Client: What surface of the target, a LAGLIDADG homing endonuclease from Enterobacteriaceae, does this antibody Fv cover?
Target sequence: MDTDFWKDFFDCFLNSWLPGIVTFALGILYSSIVEKRKLRQKLKNDLLEIFIPVFNSGNKITFEIAENTYKKMNGTFNTYQRIYPGIFKREAEKRLSELLTEGFIIKGNINKKFFEPDDIEKLIKAL
Starting design: VH: EVQLVESGGGLVQPGGSLRLSCAASGYSIFNYYMHWVRQAPGKGLEWVGYNYALNGKTNYNEKFKGRFTISSDKSKNTAYLQMNSLRAEDTAVYYCSRSDPPYILSYWGQGTLVTVSS VL: DIQMTQSPSSLSASVGDRVTITCRASQAIDNALAWYQQKPGKAPKLLIYSASYLQTGVPSRFSGSGSGTDFTLTISSLQPEDFATYYCQEFYSKIWTFGQGTKVEIK

In silico complex, binder last:
Amino acid sequence: MDTDFWKDFFDCFLNSWLPGIVTFALGILYSSIVEKRKLRQKLKNDLLEIFIPVFNSGNKITFEIAENTYKKMNGTFNTYQRIYPGIFKREAEKRLSELLTEGFIIKGNINKKFFEPDDIEKLIKAL
Amino acid sequence: EVQLVESGGGLVQPGGSLRLSCAASGYSIFNYYMHWVRQAPGKGLEWVGYNYALNGKTNYNEKFKGRFTISSDKSKNTAYLQMNSLRAEDTAVYYCSRSDPPYILSYWGQGTLVTVSS
Amino acid sequence: DIQMTQSPSSLSASVGDRVTITCRASQAIDNALAWYQQKPGKAPKLLIYSASYLQTGVPSRFSGSGSGTDFTLTISSLQPEDFATYYCQEFYSKIWTFGQGTKVEIK
């Protein structure tokens, strides 16, 4: 019965090999988390850039600016959700999706909630 | 880029059932209202209803409620129109449409013909 | 439900004519009205939304006006490609009601 062999093997593994395996696995996990955070930040910055015409318009949003900004934002966000599932924080993703679902028009008029710069910026940054 | 392709139309007898499909490409249907609109030969446009995949919300023209069911399958990126208890007056071309902005029917498929006849 | 009554049901016109189509809602709908063009065998095409806003890519000869219950689509100088059927549609209550349509025919 080779009980002593398996005990010596197990002790060597725990004392010599397991710490290295754990450290390597944590390194891989950390690198994956960092890469995901970098990608998320890039995508958030790209979404913020879409609103530059709105930020530059002050209080006078035209239908042209509103339509172009909305279509670009909704299309780009939808593409990011499709290509990078799970990249955005769930609660902020849901809130932005609901706002985009409301759209840029309410009862035939521009939806000022969608184009409030501080609120949109805060919502995108929370992604 | 954005394409909507209806399918599943054909000849069906009165009282029968048929399921139409609208395969979407170039976008995900998840956060868009997907509508069905029909047009009888020589007649005007008639809104049937929509499905919104994000929350599963549906809404129907009251004329069709109980006979027609609109659904979607996000994994297949496809919207469906299930039509039951079909009548001759349901003979029409059936269009699917994506509203974008949400209340405006900007994207249309080319339609699929449903003929209800003995 | 909101009923949309469109008039006339058809009209005949020559190239260059000014054409006016009207649409009446059974209740006030603010500016929540769209206009569509449909050619035979084709899906409808959006022309105007929010009563008067011209969709990108639509020729400037098309214009819309009105608010509340009475709306008008105007083609300032009719072109050969404008012979089609035109529909109004309300989107006020998230129930999509179309008018009966107006067929514009060659005189």

Consultant: It covers a mostly helical face and an adjoining loop. The target's Asn74, Asn78, Ser97 and Thr101 meet the heavy chain, while Phe63, Glu67 and the loop around Lys107 meet the light chain. Numbering is sequential along each chain. All structures and binding changes here are computational predictions rather than observations.

Client: What does heavy Y33F do?

Consultant: Computed binding goes up sharply, and the mutation is kept. Either ring in CDR-H1 rests on the target's Thr101, so the hydroxyl may be a burden there. Heavy Phe30 also gains contact with target Phe77 and Gln81, although heavy Tyr32 and Tyr52 lose hydrogen bonds.

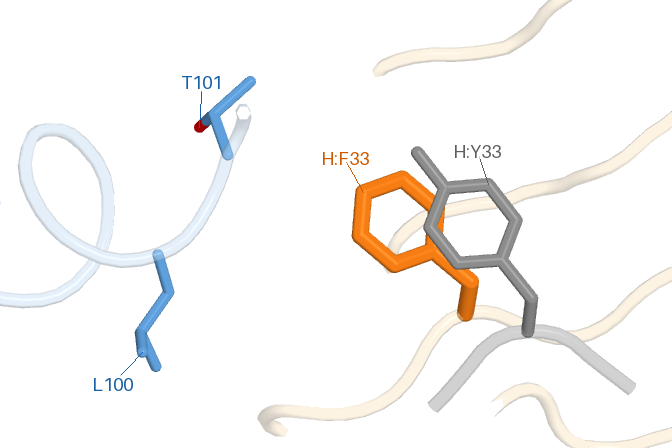
Heavy Y33F is shown beside target Leu100 and Thr101, with the old side chain gray, the new one orange and target residues blue. The close-ups each come from a single predicted structure, whose polar contacts are dashed; the text follows the consensus of the predictions, so the two can differ.

Client: What about adding heavy S28G/N31T/N55D?

Consultant: This outperforms the best design so far in silico, and all three carry forward. Like the asparagine it replaces, heavy Thr31 hydrogen-bonds to the target's Asn74 and Asn78, but it also packs against Phe77 and Asn78. Heavy Gly28 keeps the backbone bond to Asn78, while Asp55 gives up a contact with target Ser97. Threonine's hydroxyl and methyl plausibly suit this mixed patch, but no mutation can be credited alone.

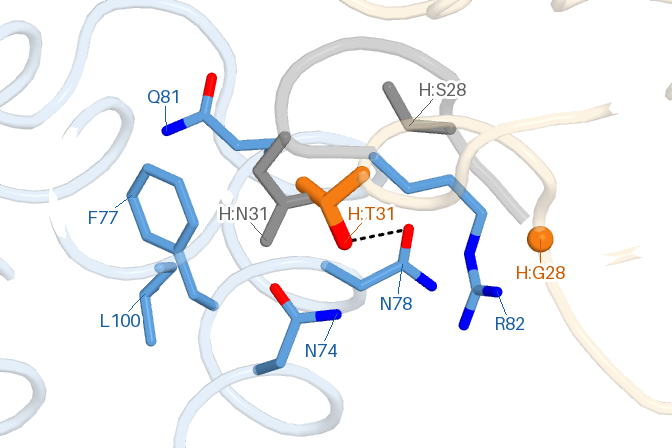
Heavy N31T and S28G are shown with target Asn74, Phe77, Asn78, Gln81, Arg82 and Leu100.

Client: And heavy P101I, in CDR-H3?

Consultant: Computed binding goes down, so proline stays. It sits against the target's Tyr70 and Gly103, whereas isoleucine touches Glu67, Tyr70 and Lys71. Light Tyr49 also loses target Phe104 and Ile105. Proline's rigid ring may hold the loop in a shape that suits both chains.

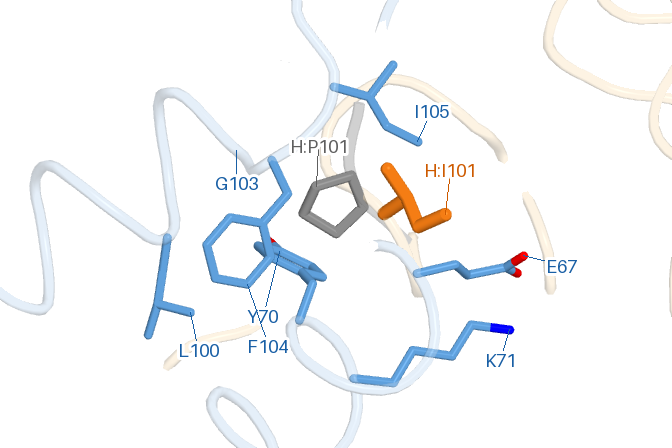
Heavy P101I is shown among target residues including Glu67, Tyr70, Lys71 and Gly103.

Client: How does light Y53W fare?

Consultant: Computed binding holds about level, and tyrosine stays. Tryptophan keeps this CDR-L2 position's contact with the target's Phe63, reaches Glu64 and hydrogen-bonds to Glu67. The added contacts bring no evident benefit.

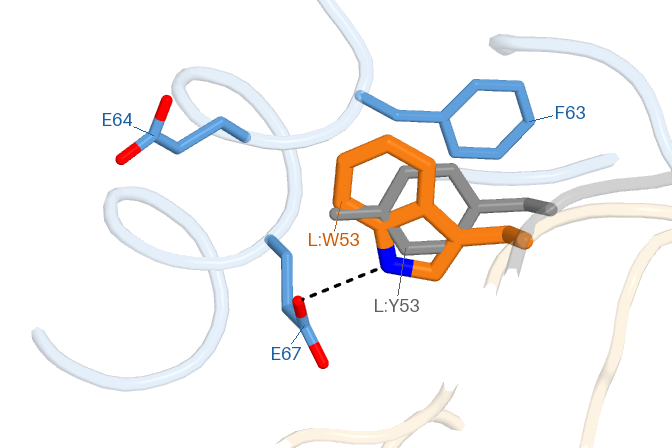
Light Y53W is shown with target Phe63, Glu64 and Glu67.

Client: Suppose heavy Y32D is combined with light A32G/Y92N?

Consultant: That design underperforms badly in silico and is dropped. Heavy position 32 trades packing on the target's Asn78 for a hydrogen bond to Asn74. Light Gly32 only grazes target Lys107, which alanine packs against, while light Asn92 still touches it. Stripping away nonpolar surface may be the cost, though the three effects cannot be separated.

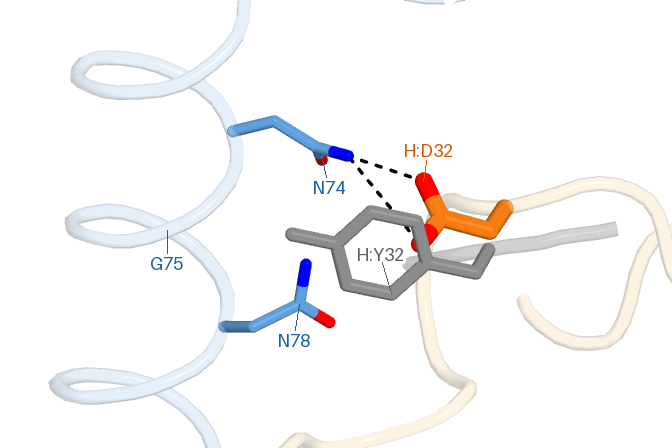
Heavy Y32D is shown with target Asn74, Gly75 and Asn78.

Client: What happens with light N31H?

Consultant: There is little change in computed binding, so asparagine remains. Both residues make a backbone-to-backbone bond with the target's Lys107, lie against Gly108 and hydrogen-bond to Asn109. Light Asp30 gains a bond to Asn109 too, but the two polar side chains seem interchangeable here.

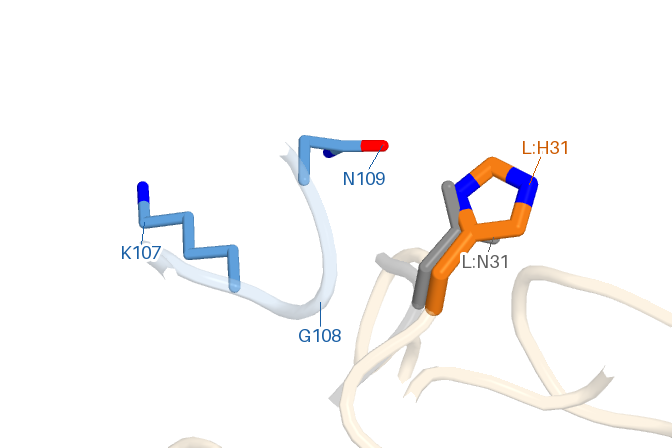
Light N31H is shown with target Lys107, Gly108 and Asn109.

Client: And heavy F33T with light D30E/Y92E?

Consultant: Computed binding falls steeply, and none is kept. Heavy Thr33 loses the ring's steady contact with the target's Thr101. Both light glutamates still touch target Lys107, with Glu92 adding a salt bridge and Glu30 a hydrogen bond to Asn109. Losing the ring is a plausible cause, but this design does not isolate it.

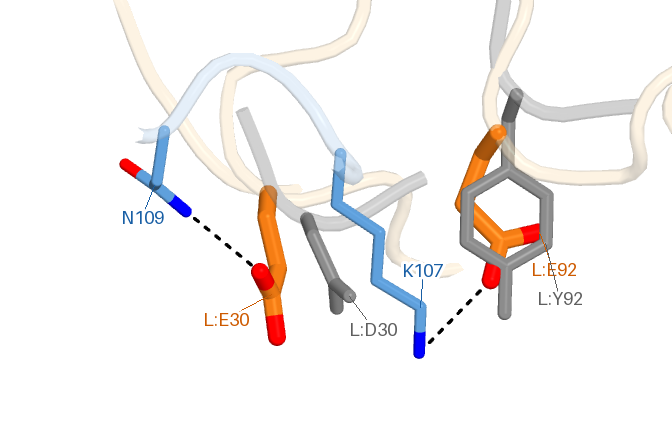
Light D30E and Y92E are shown with target Lys107 and Asn109.

Client: What comes of heavy I29L/Y32W plus light D30L?

Consultant: It underperforms by a wide margin in silico and is set aside. In the best design so far, heavy Ile29 brushes the target's Asn78, heavy Tyr32 packs against it, and light Asp30 lies against target Lys107. The variant cannot be placed reliably, so there are no new contacts to explain the drop.

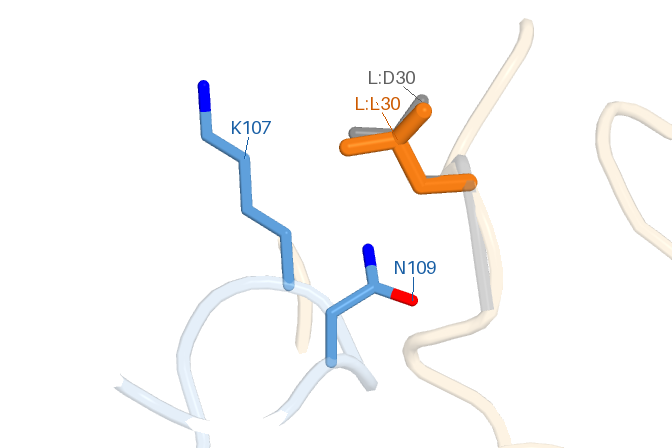
Light D30L is shown near target Lys107 and Asn109, with the variant laid onto the earlier design's pose.

Client: What about heavy Y52L, in CDR-H2?

Consultant: Computed binding goes up, and leucine carries forward. Tyrosine leans on the target's Thr101, while leucine meets Ser97. Heavy Thr31 and Phe33 now reach target Leu100, and heavy Phe30 reaches Phe88, although two backbone bonds to Asn78 disappear. The smaller side chain may let CDR-H1 settle against these hydrophobic residues.

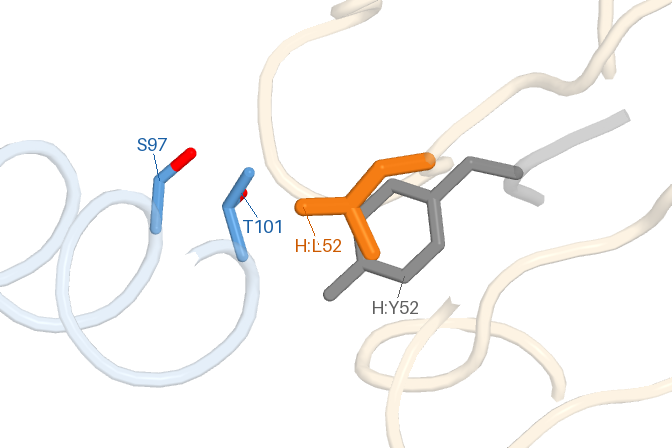
Heavy Y52L is shown with target Ser97 and Thr101.

Client: How about heavy I29Y/K57L together with light Y53W?

Consultant: The combination heavily underperforms the best design so far in silico and is dropped. Heavy Leu57 cannot make lysine's hydrogen bonds to the target's Ser97 and Thr101. Heavy Tyr29, like isoleucine, hardly meets target Asn78, and light Trp53 adds Glu64 to its Phe63 contact. Since Y53W alone is neutral in an earlier design, suspicion falls on the heavy mutations, especially the lost lysine.

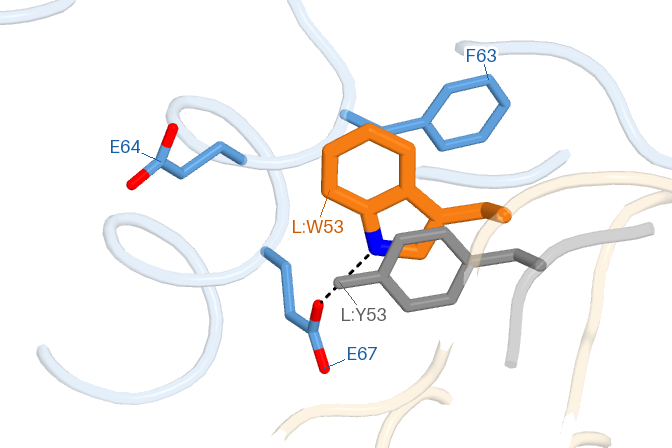
Light Y53W is shown beside target Phe63, Glu64 and Glu67.

Client: What does heavy T31Y do?

Consultant: It sends computed binding far down, so threonine stays. Tyrosine newly reaches the target's Gln81, Phe88 and Leu96, but loses the side-chain hydrogen bonds to Asn74 and Asn78. Heavy Phe30 and Leu54 lose their own contacts with Phe88 and Leu96, suggesting that the ring displaces its neighbours.

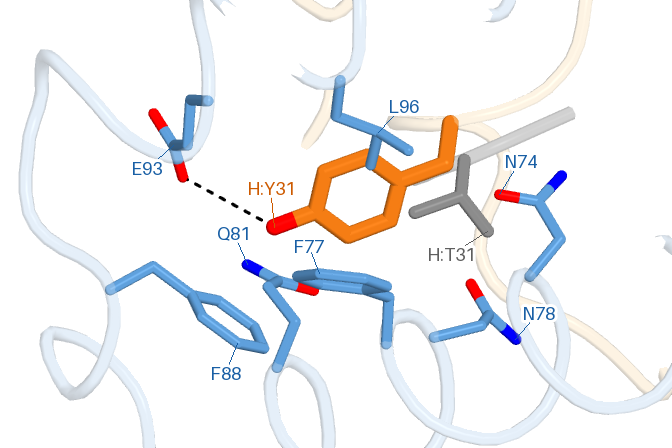
Heavy T31Y is shown among target residues including Asn74, Asn78, Gln81, Phe88 and Leu96.

Client: And heavy F30R?

Consultant: Computed binding drops sharply, and phenylalanine is retained. Arginine still touches the target's Gln81, but exchanges the Phe88 contact for a salt bridge with Glu93. A charge may be costly to accommodate in this partly hydrophobic spot, even with a partner nearby.

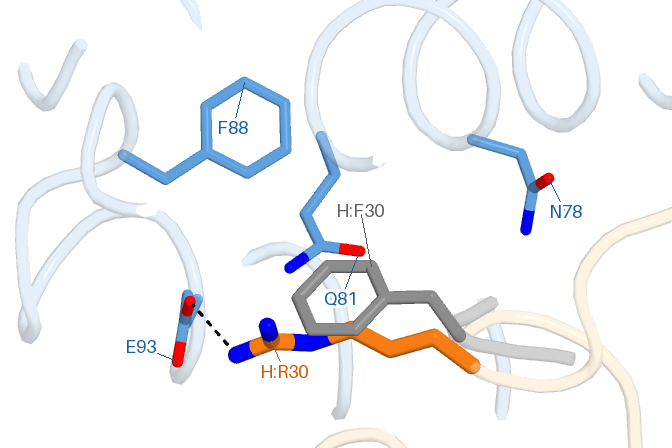
Heavy F30R is shown with target Asn78, Gln81, Phe88 and Glu93.

Client: How does heavy F33L compare?

Consultant: It underperforms in silico and is not kept. Phenylalanine packs against the target's Leu100 and Thr101, which leucine scarcely reaches. Taken with the tyrosine and threonine versions, this suggests the site favors a full ring without a hydroxyl.

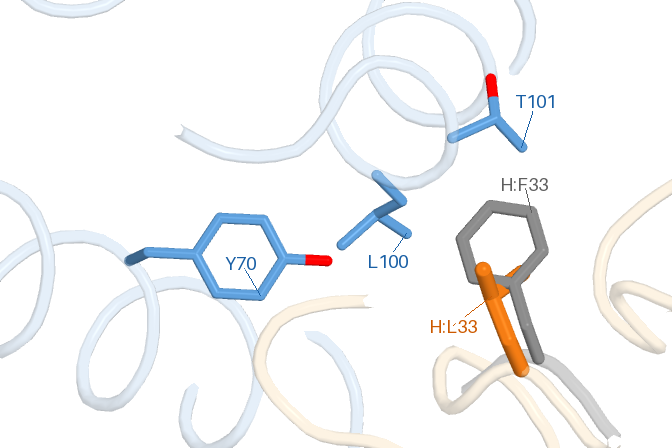
Heavy F33L is shown with target Tyr70, Leu100 and Thr101.

Client: What about light S50Q?

Consultant: The design comes out about even in silico, so serine stays. Both residues touch the target's Phe63 and hydrogen-bond to the Gly108 backbone. Glutamine packs on Ile105 instead of Gly108, apparently a fair exchange.

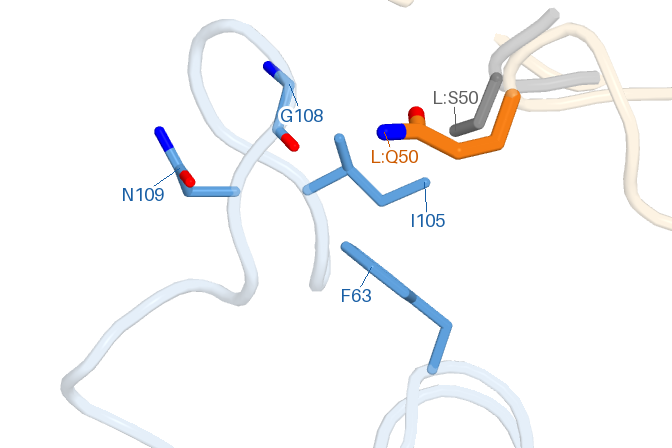
Light S50Q is shown with target Phe63, Ile105, Gly108 and Asn109.

Client: And light A32L?

Consultant: Computed binding goes down a long way, and alanine remains. Leucine contacts the target's Ile105 in place of Lys107, light Asn31 loses its packing on target Gly108, and the CDR-H3 contacts shift. The larger side chain probably crowds a close fit against the target's loop.

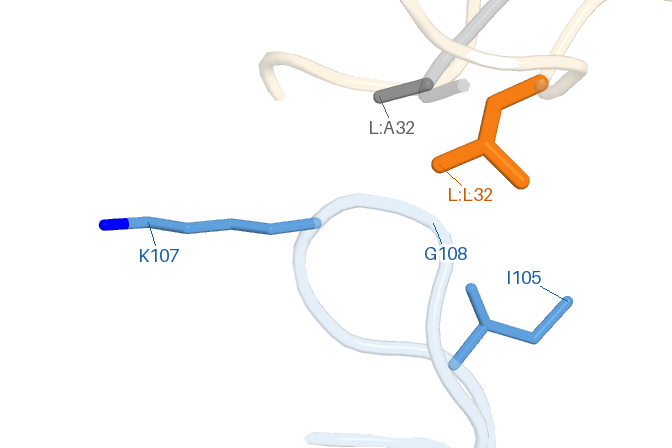
Light A32L is shown with target Ile105, Lys107 and Gly108.

Client: What happens with heavy F30L?

Consultant: Computed binding is essentially unchanged, and phenylalanine stays. Leucine keeps the target's Gln81 but loses Phe88. Arginine loses that contact too, so its poor showing more likely reflects its charge or shape than the missing ring.

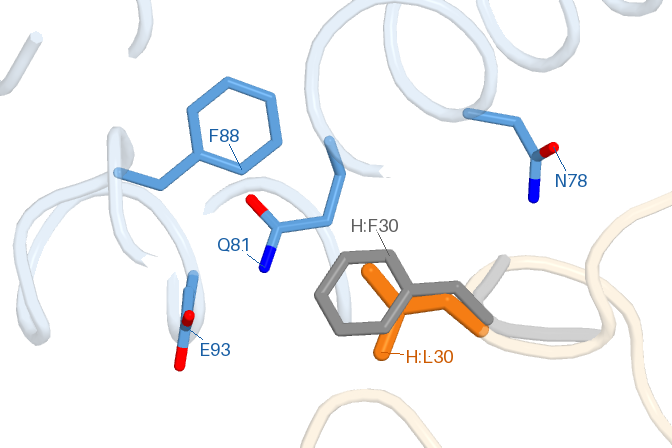
Heavy F30L is shown with target Asn78, Gln81, Phe88 and Glu93.

Client: Which design is best overall?

Consultant: The one carrying heavy S28G/N31T/Y33F/Y52L/N55D, with the light chain unchanged. It far outperforms the starting design in silico, and its interface is predicted with confidence.
Final design: VH: EVQLVESGGGLVQPGGSLRLSCAASGYGIFTYFMHWVRQAPGKGLEWVGYNLALDGKTNYNEKFKGRFTISSDKSKNTAYLQMNSLRAEDTAVYYCSRSDPPYILSYWGQGTLVTVSS VL: DIQMTQSPSSLSASVGDRVTITCRASQAIDNALAWYQQKPGKAPKLLIYSASYLQTGVPSRFSGSGSGTDFTLTISSLQPEDFATYYCQEFYSKIWTFGQGTKVEIK

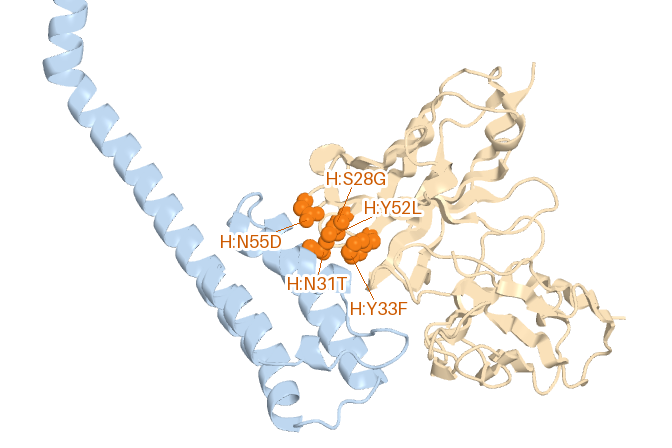
The whole final complex is shown with the target pale blue, the binder pale orange and side chains that differ from the start as orange spheres.

Client: So what does this target want from a binder?

Consultant: On the heavy chain, the predictions favor phenylalanine at 33 against the target's Leu100 and Thr101, and leucine at 52 beside Ser97. They favor a small hydrogen-bonding residue such as threonine at 31 for target Asn74 and Asn78, a nonpolar one at 30 near Gln81, and proline at 101 against Tyr70. Heavy Tyr32 and Lys57 look worth keeping, though both are changed only in combinations.

On the light chain, they favor alanine at 32 against the target's Lys107. Light 31 and 50 each accept another polar residue, and 53 another aromatic, without predicted gain.

They disfavor bulk at heavy 31 or light 32, arginine at heavy 30 and shrinking heavy 33. Extra contacts, salt bridges included, do not by themselves raise computed binding.